User: An arginine sits on a helix at this site, about a turn away from a glutamate. The target is an archaeal YbaK/prolyl-tRNA synthetase associated region, and the binder is an antibody Fv. How do they meet?

Target: MKGVEWLRRYIKEECIDAEIIEVGKASTVNEAAKELSCSKREIIKSVVLVAEGEAVVAIVDGSSSVDLKRVEKLIGKNVRIARREEVLQLTGFPAGGVPPVGHDCRVFIDERVLKNERVYGGGGDERHLLSISPSEIVRVGAAVVRIRK

Starting design: VH: EVQLQESGPSLVKPSQTLSLTCSVTGDSVTSGFWSWIRKFPGNKLEYMGYIYSNGSTYYHPSLKSRISITRDTSKNQYYLQLNSVTTEDTATYYCARFPYDYWGQGTSVTVSS VL: DIVLTQSPATLSVTPGDSVSLSCRASQSVKNQLHWYQQKSHESPRLLIKYAFIRNSGIPSRFSGSGSGTDFTLSINSVETEDFGMYFCQQTYGRAWTFGGGTKLEIK

In silico complex, binder last:
Amino acid sequence: MKGVEWLRRYIKEECIDAEIIEVGKASTVNEAAKELSCSKREIIKSVVLVAEGEAVVAIVDGSSSVDLKRVEKLIGKNVRIARREEVLQLTGFPAGGVPPVGHDCRVFIDERVLKNERVYGGGGDERHLLSISPSEIVRVGAAVVRIRK
Amino acid sequence: EVQLQESGPSLVKPSQTLSLTCSVTGDSVTSGFWSWIRKFPGNKLEYMGYIYSNGSTYYHPSLKSRISITRDTSKNQYYLQLNSVTTEDTATYYCARFPYDYWGQGTSVTVSS
Amino acid sequence: DIVLTQSPATLSVTPGDSVSLSCRASQSVKNQLHWYQQKSHESPRLLIKYAFIRNSGIPSRFSGSGSGTDFTLSINSVETEDFGMYFCQQTYGRAWTFGGGTKLEIK
């Protein structure tokens, strides 16, 4: 299982401009935004999808949701949202803690996320967030596309 | 719709600084990756560098000592400076936004005495 | 730096032929490989991004495949408008580079 300490090592090894933040209550976009005193547009969600057996991570900001039809059109496969019990097996991270980096999944990031200088996403478990520049998410492999509704 | 347009001198003398401007409409230079690319005689492309939303820059290692990419957010423009040019810098220069689906028309620059 | 080697350097074909253009990377670039077309006196045009995703407005006769180090751009039934230069580009890590190009010309 990849957890917070694994993510911390990965960030150091890949020289990623990111910081792991311990939080008390941030299980929802609203809670994370309040805890960090930031807008929902600065919160990102790493939505885990299954595309005919392939794990795909779709990253959108906290003010939007993933448009599954757009993702299906991009990859030419049927797509569904992964069930909570599938998340660990597909990504190596627990549900509620999936970071935007550090998994071997194919990653899509919505264009609008790049309007932010810094964003906050899953930090390896439910008690941590990752502060990261969107440019680092792109640098380590995310495809920049329109995937939000 | 995003549009980019290069501007600057078409002739620069060796040892001088090449300065180019990219004027952007339809999107903000504070949003995304804003790049400079050049095409040499003989159809070879070289990626020169970018400036990102937070002002951070990347420069190709071969140019790192000579290149600077900056921006003016109030004018919605970004700039290329290439110091100490030689005839080897003769090329068509493009500005482009990543993912590279928006390119300027290109501007031809000759370095000659 | 990651070197991209495109082959062949020149490909001469008759309209209606189907062709494949190769791009090989000196080390893995995962799926961070993009294909461009450039016709004379025009700016480059993005065809395929991230190995296989066709850019908006690009005809379905263009397709991309591959991952890691070996990538292919396929053109099914070449049309007269398709002649020109084709470049691959990788954006993996910090050293973004272009291949040397393949010229697609009429036989």

Model: That arginine is target R139. Light-chain R94 lies against it, despite their like charges, and forms a salt bridge with target E136. The heavy-chain loops cover target residues around L114 to E117 and P134 to V138, while the light-chain loops follow the target from R139 to V144. Numbering is sequential along each chain, with no antibody scheme. All structures and binding effects here are computed, and none has been tested by experiment.

User: What does Y to L at heavy-chain position 52 do?

Model: It is predicted to be very damaging. In CDR-H2, heavy-chain Y52 rests against target P134 and S135 and hydrogen-bonds to the backbone of N116. Leucine has neither ring nor hydroxyl, which may be why the candidate has no reliable pose. The starting design remains the template, the design on which substitutions are made.

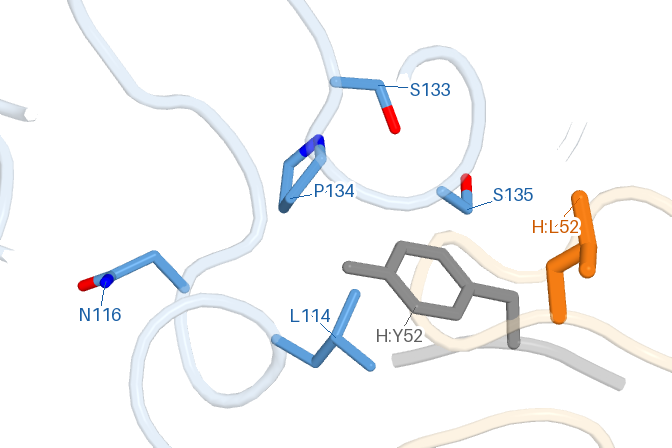
Heavy-chain Y to L at position 52, with the old side chain gray, the new one orange, and target residues including N116, P134 and S135 blue. Throughout, dashed lines are the polar contacts of just the one model drawn; the discussion ignores those that don't recur across predictions.

User: And D to Y at heavy-chain position 27?

Model: This candidate is far less likely to bind, by the model. The CDR-H1 aspartate has no consistent target contact, and the tyrosine version cannot be placed with confidence, so the contacts leave the loss unexplained.

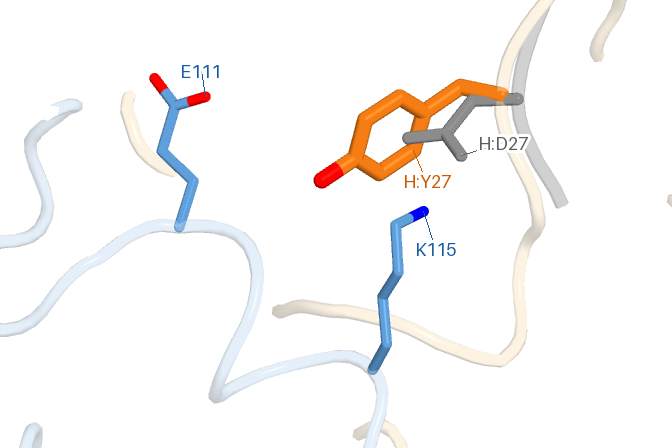
Heavy-chain D to Y at position 27, laid onto the template's pose, with target E111 and K115.

User: What about N to D at light-chain position 55?

Model: It is predicted to be tolerated, leaving things about level. Neither residue keeps contact with the target from this CDR-L2 position, so the added charge probably has little to act on. The template keeps asparagine.

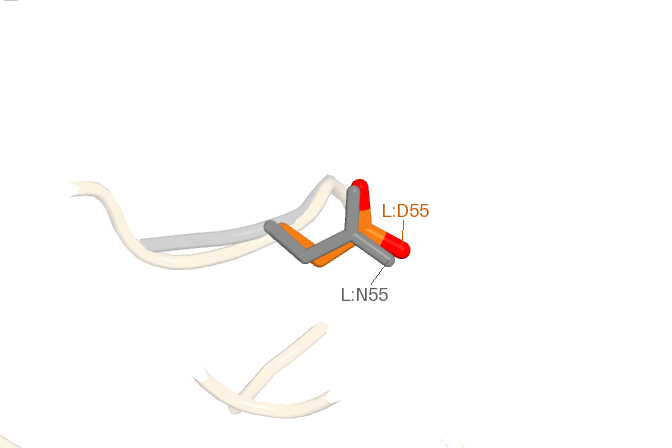
Light-chain N to D at position 55, with no target residue close enough to draw.

User: How does Y to W at heavy-chain position 52 fare?

Model: It is expected to hurt badly, and no dependable pose emerges. Tryptophan is aromatic but bulkier, and it lacks the hydroxyl. Together with leucine, it suggests that the spot beside target N116 and P134 suits tyrosine's particular shape and hydrogen bonding.

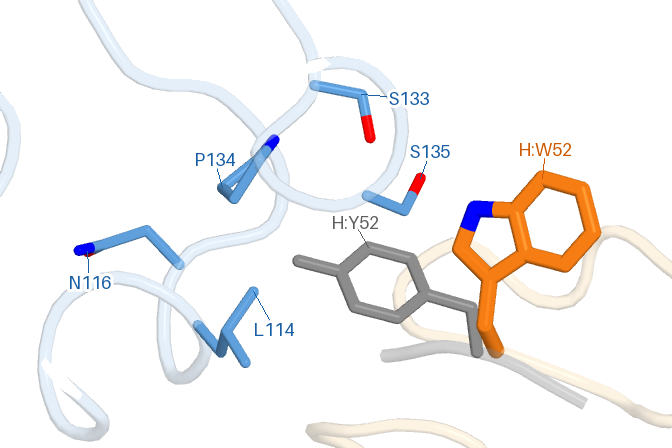
Heavy-chain Y to W at position 52, with target N116, P134 and S135.

User: Suppose Q to I at light-chain position 32 comes with G to S at light-chain position 93.

Model: The pair is predicted to be very damaging. In the template, light-chain Q32 of CDR-L1 touches target G141, while light-chain G93 of CDR-L3 has no lasting contact. The candidate's placement is uncertain, and neither substitution can be blamed alone.

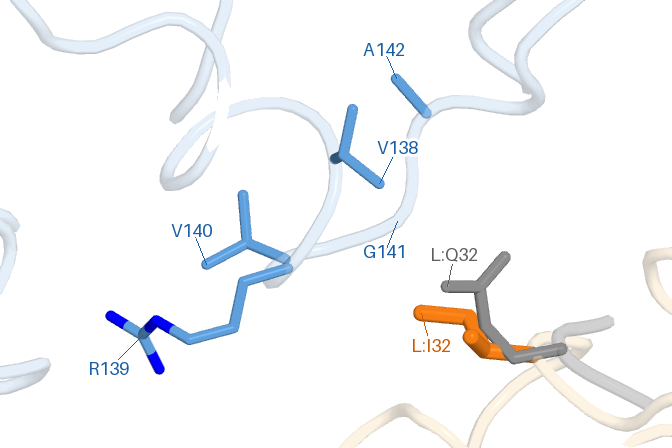
Light-chain Q to I at position 32, with target V138 through A142.

User: What happens with Y to Q at light-chain position 50?

Model: Binding becomes far less likely, by the model. This CDR-L2 tyrosine lies on target A143 and hydrogen-bonds to the backbone of V144, both in a strand. Glutamine can hydrogen-bond but lacks the broad, rigid ring, a possible reason why no convincing pose appears.

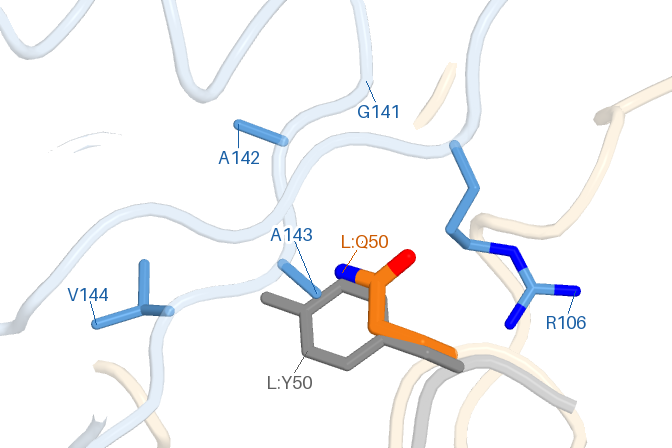
Light-chain Y to Q at position 50, with target R106, A143 and V144.

User: And Y to K at that position?

Model: That is also expected to hurt greatly, again without a reliable pose. Flexible lysine probably cannot reproduce the ring's fit on the strand, and its positive charge may be unwelcome near target R106.

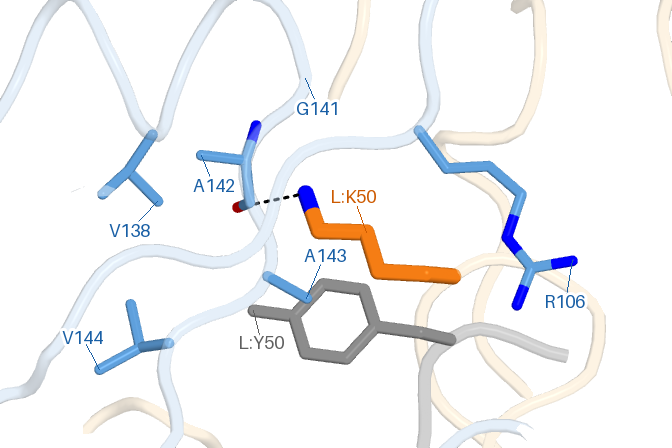
Light-chain Y to K at position 50, with target R106, V138 and G141 through V144.

User: What does Y to N at heavy-chain position 58 do?

Model: It is expected to help, and this candidate becomes the template. Neither the large aromatic nor the small amide holds a target contact from this part of CDR-H2, so the contacts do not explain the gain.

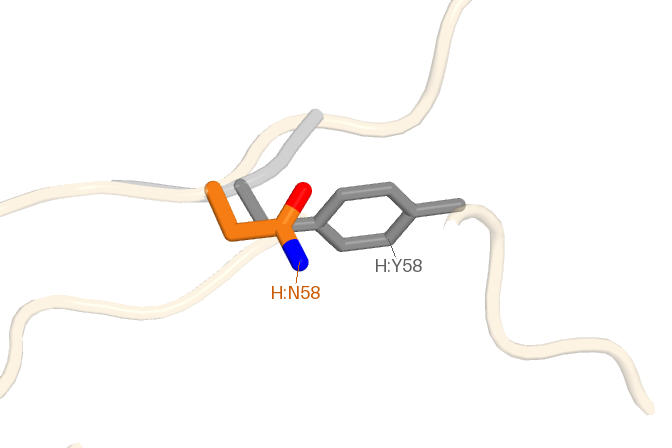
Heavy-chain Y to N at position 58, with no target residue near enough to show.

User: How about N to L at heavy-chain position 54?

Model: It is predicted to be damaging. Leucine still touches target E117 and adds a hydrogen bond to it through its own backbone. However, heavy-chain F33 loses contact with target V138, and heavy-chain S53 loses its hydrogen bond to the target L114 backbone. Accommodating leucine may shift these neighbours, so a local gain comes at a wider cost.

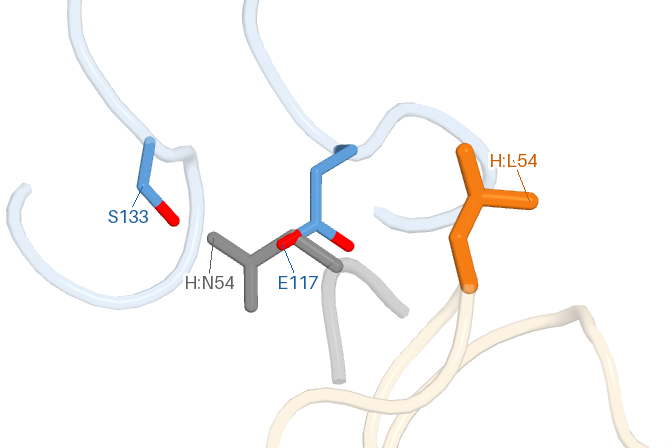
Heavy-chain N to L at position 54, with target E117 and S133.

User: What follows from Y to D at light-chain position 92?

Model: The candidate is much less likely to bind, by the model. The CDR-L3 tyrosine only grazes target R139. Aspartate might seem a natural partner for arginine, but no trustworthy pose emerges to support a salt bridge.

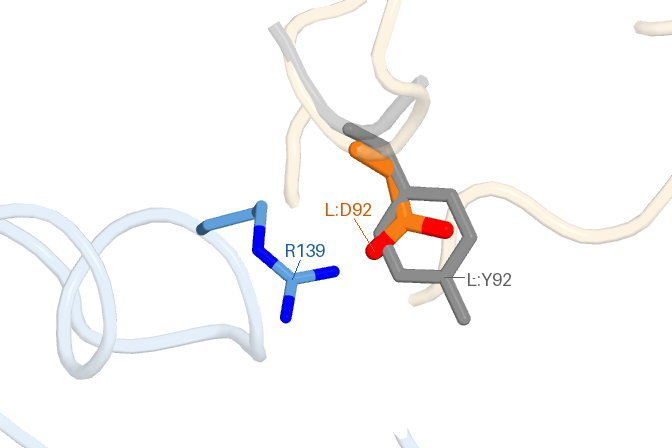
Light-chain Y to D at position 92, with target R139.

User: And Y to L at the same position?

Model: This is predicted to be highly advantageous, and it joins the template. Leucine lightly brushes target R139, V140 and G141. Nearby, light-chain K30 gains a hydrogen bond to the target V140 backbone, and light-chain G93 gains a backbone-to-backbone bond with target R139, although heavy-chain S31 stops resting on target K115. A compact nonpolar side chain may let the loops settle in a way that bulky tyrosine and charged aspartate do not.

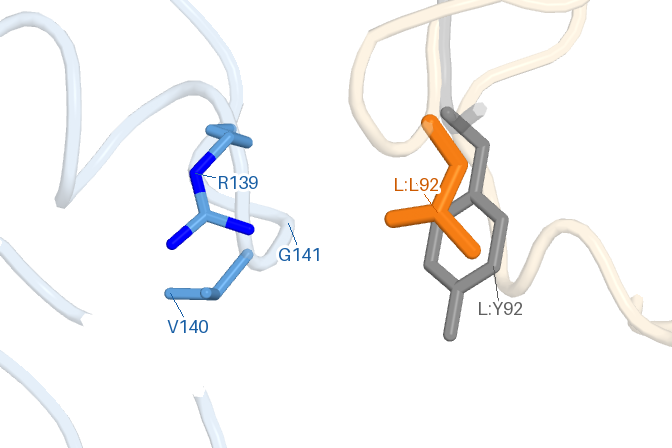
Light-chain Y to L at position 92, with target R139, V140 and G141.

User: What about N to S at heavy-chain position 54 with F to Y at heavy-chain position 98?

Model: Together they are expected to help, and both enter the template. Serine touches target E117 as asparagine does, and the CDR-H3 tyrosine skims target V138 and V144 like the phenylalanine it replaces. These similar contacts reveal neither the cause nor which substitution matters.

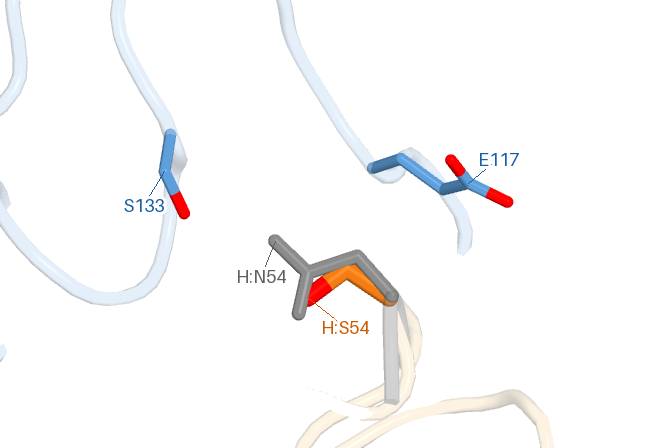
Heavy-chain N to S at position 54, with target E117 and S133.

User: Take K to E at light-chain position 30 with Y to R at light-chain position 50.

Model: The combination is predicted to be severely damaging, and the antibody adopts a different pose. Glutamate lies against target V145, and lysine's bond to the target V140 backbone is gone. Arginine touches target G141, giving up tyrosine's packing on target A143 and V144 and its bond to the V144 backbone. Either loss could contribute.

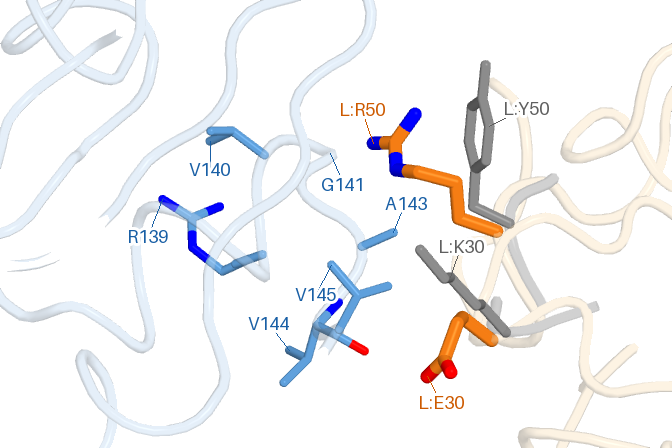
Light-chain K to E at position 30 and Y to R at position 50, with the old binder laid onto the new pose beside target V140, G141, V144 and V145.

User: How do S to H at heavy-chain position 31 and Y to L at heavy-chain position 52 do together?

Model: They are expected to hurt a great deal. In the current template, the serine hydrogen-bonds to target K115, whereas histidine only leans on it. The tyrosine bonds to the backbones of target L114 and N116 and contacts L114, P134 and S135, but leucine keeps only S135. This agrees with the result for leucine alone, leaving histidine's share unknown.

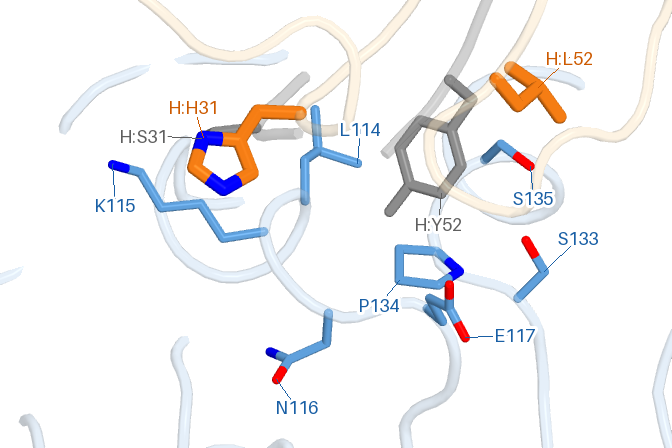
Heavy-chain S to H at position 31 and Y to L at position 52, with target L114 through E117 and S133 through S135.

User: What does Q to H at light-chain position 32 do?

Model: It makes binding less likely, by the model. The template's glutamine now hydrogen-bonds to the target A142 backbone as well as touching target G141. Histidine keeps that touch but bonds to the G141 backbone instead, apparently a poorer arrangement.

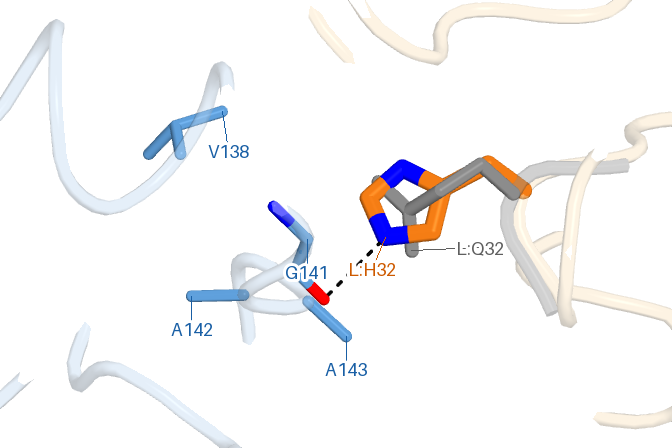
Light-chain Q to H at position 32, with target G141, A142 and A143.

User: And Q to L there?

Model: Leucine is predicted to be damaging too. It stays against target G141, but its side chain cannot hydrogen-bond. Both single substitutions lose the bond to target A142, suggesting that glutamine's reach and polar tip matter.

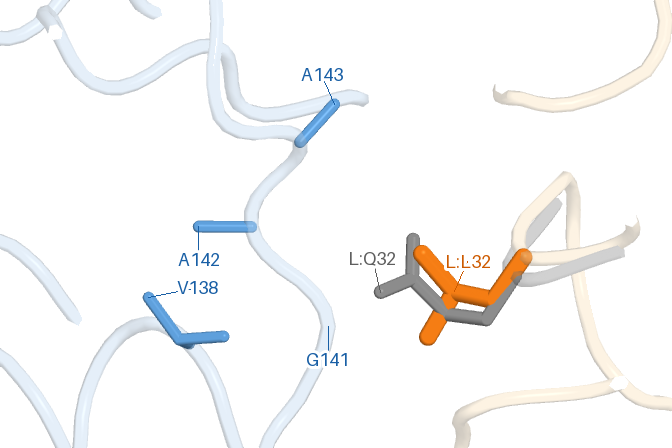
Light-chain Q to L at position 32, with target V138, G141 and A142.

User: What about P to F at heavy-chain position 99 with G to N at light-chain position 93?

Model: This pair is expected to hurt substantially. Phenylalanine makes fuller contact with target V144 than the CDR-H3 proline does, and asparagine retains glycine's backbone bond with target R139, so the contacts do not account for it. Proline restricts a backbone and glycine permits unusual turns, so replacing either might strain a loop.

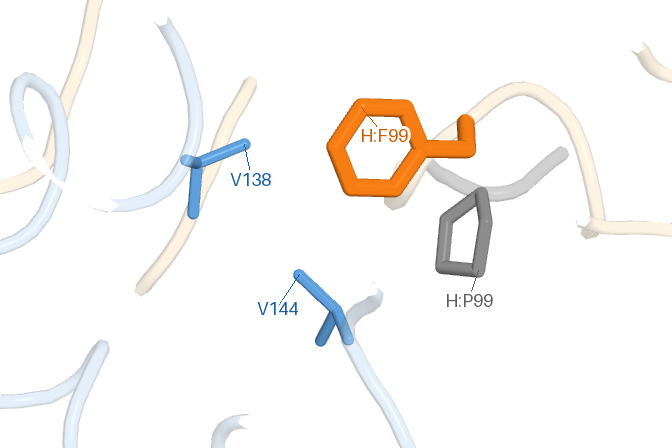
Heavy-chain P to F at position 99, with target V138 and V144.

User: Which design comes out best overall?

Model: The current template, which is far more likely to bind than the start, by the model, and has a confidently predicted interface. It carries heavy-chain Y to N at position 58, N to S at position 54 and F to Y at position 98, plus light-chain Y to L at position 92.

Final design: VH: EVQLQESGPSLVKPSQTLSLTCSVTGDSVTSGFWSWIRKFPGNKLEYMGYIYSSGSTNYHPSLKSRISITRDTSKNQYYLQLNSVTTEDTATYYCARYPYDYWGQGTSVTVSS VL: DIVLTQSPATLSVTPGDSVSLSCRASQSVKNQLHWYQQKSHESPRLLIKYAFIRNSGIPSRFSGSGSGTDFTLSINSVETEDFGMYFCQQTLGRAWTFGGGTKLEIK

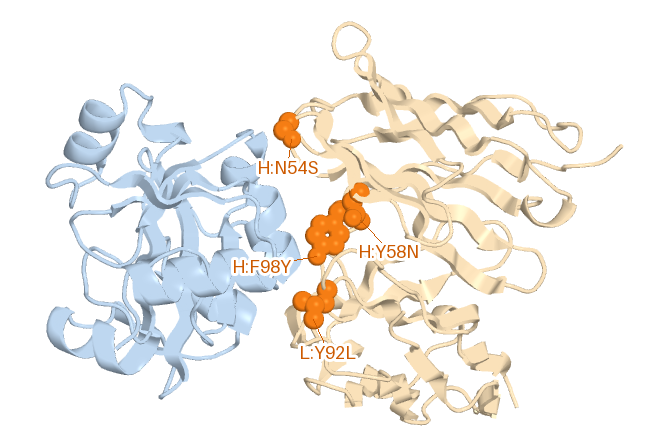
The whole final complex, with the target pale blue, the binder pale orange, and side chains that differ from the start as orange spheres.

User: What does this target want from a binder?

Model: The predictions favor hydrogen bonds to exposed target backbone, supported by close packing. Two tyrosines supply both: heavy-chain Y52 at target L114 and N116, and light-chain Y50 at target V144. Light-chain K30, Q32 and G93 bond to the backbone of target V140, A142 and R139 respectively. Heavy-chain F33 and S53 and light-chain F52, I53 and R94 add contacts, though no candidate tests them.

The predictions also favor compact, nonpolar leucine at light-chain position 92, asparagine at heavy-chain position 58, and small, polar serine at heavy-chain position 54 paired with tyrosine at 98. They argue against replacing either anchoring tyrosine or light-chain Q32, and against leucine at heavy-chain position 54 or aspartate at light-chain position 92. Heavy-chain D27 and the combination of heavy-chain P99 and light-chain G93 also look worth keeping, since direct contacts alone do not show which substitutions are expected to hurt.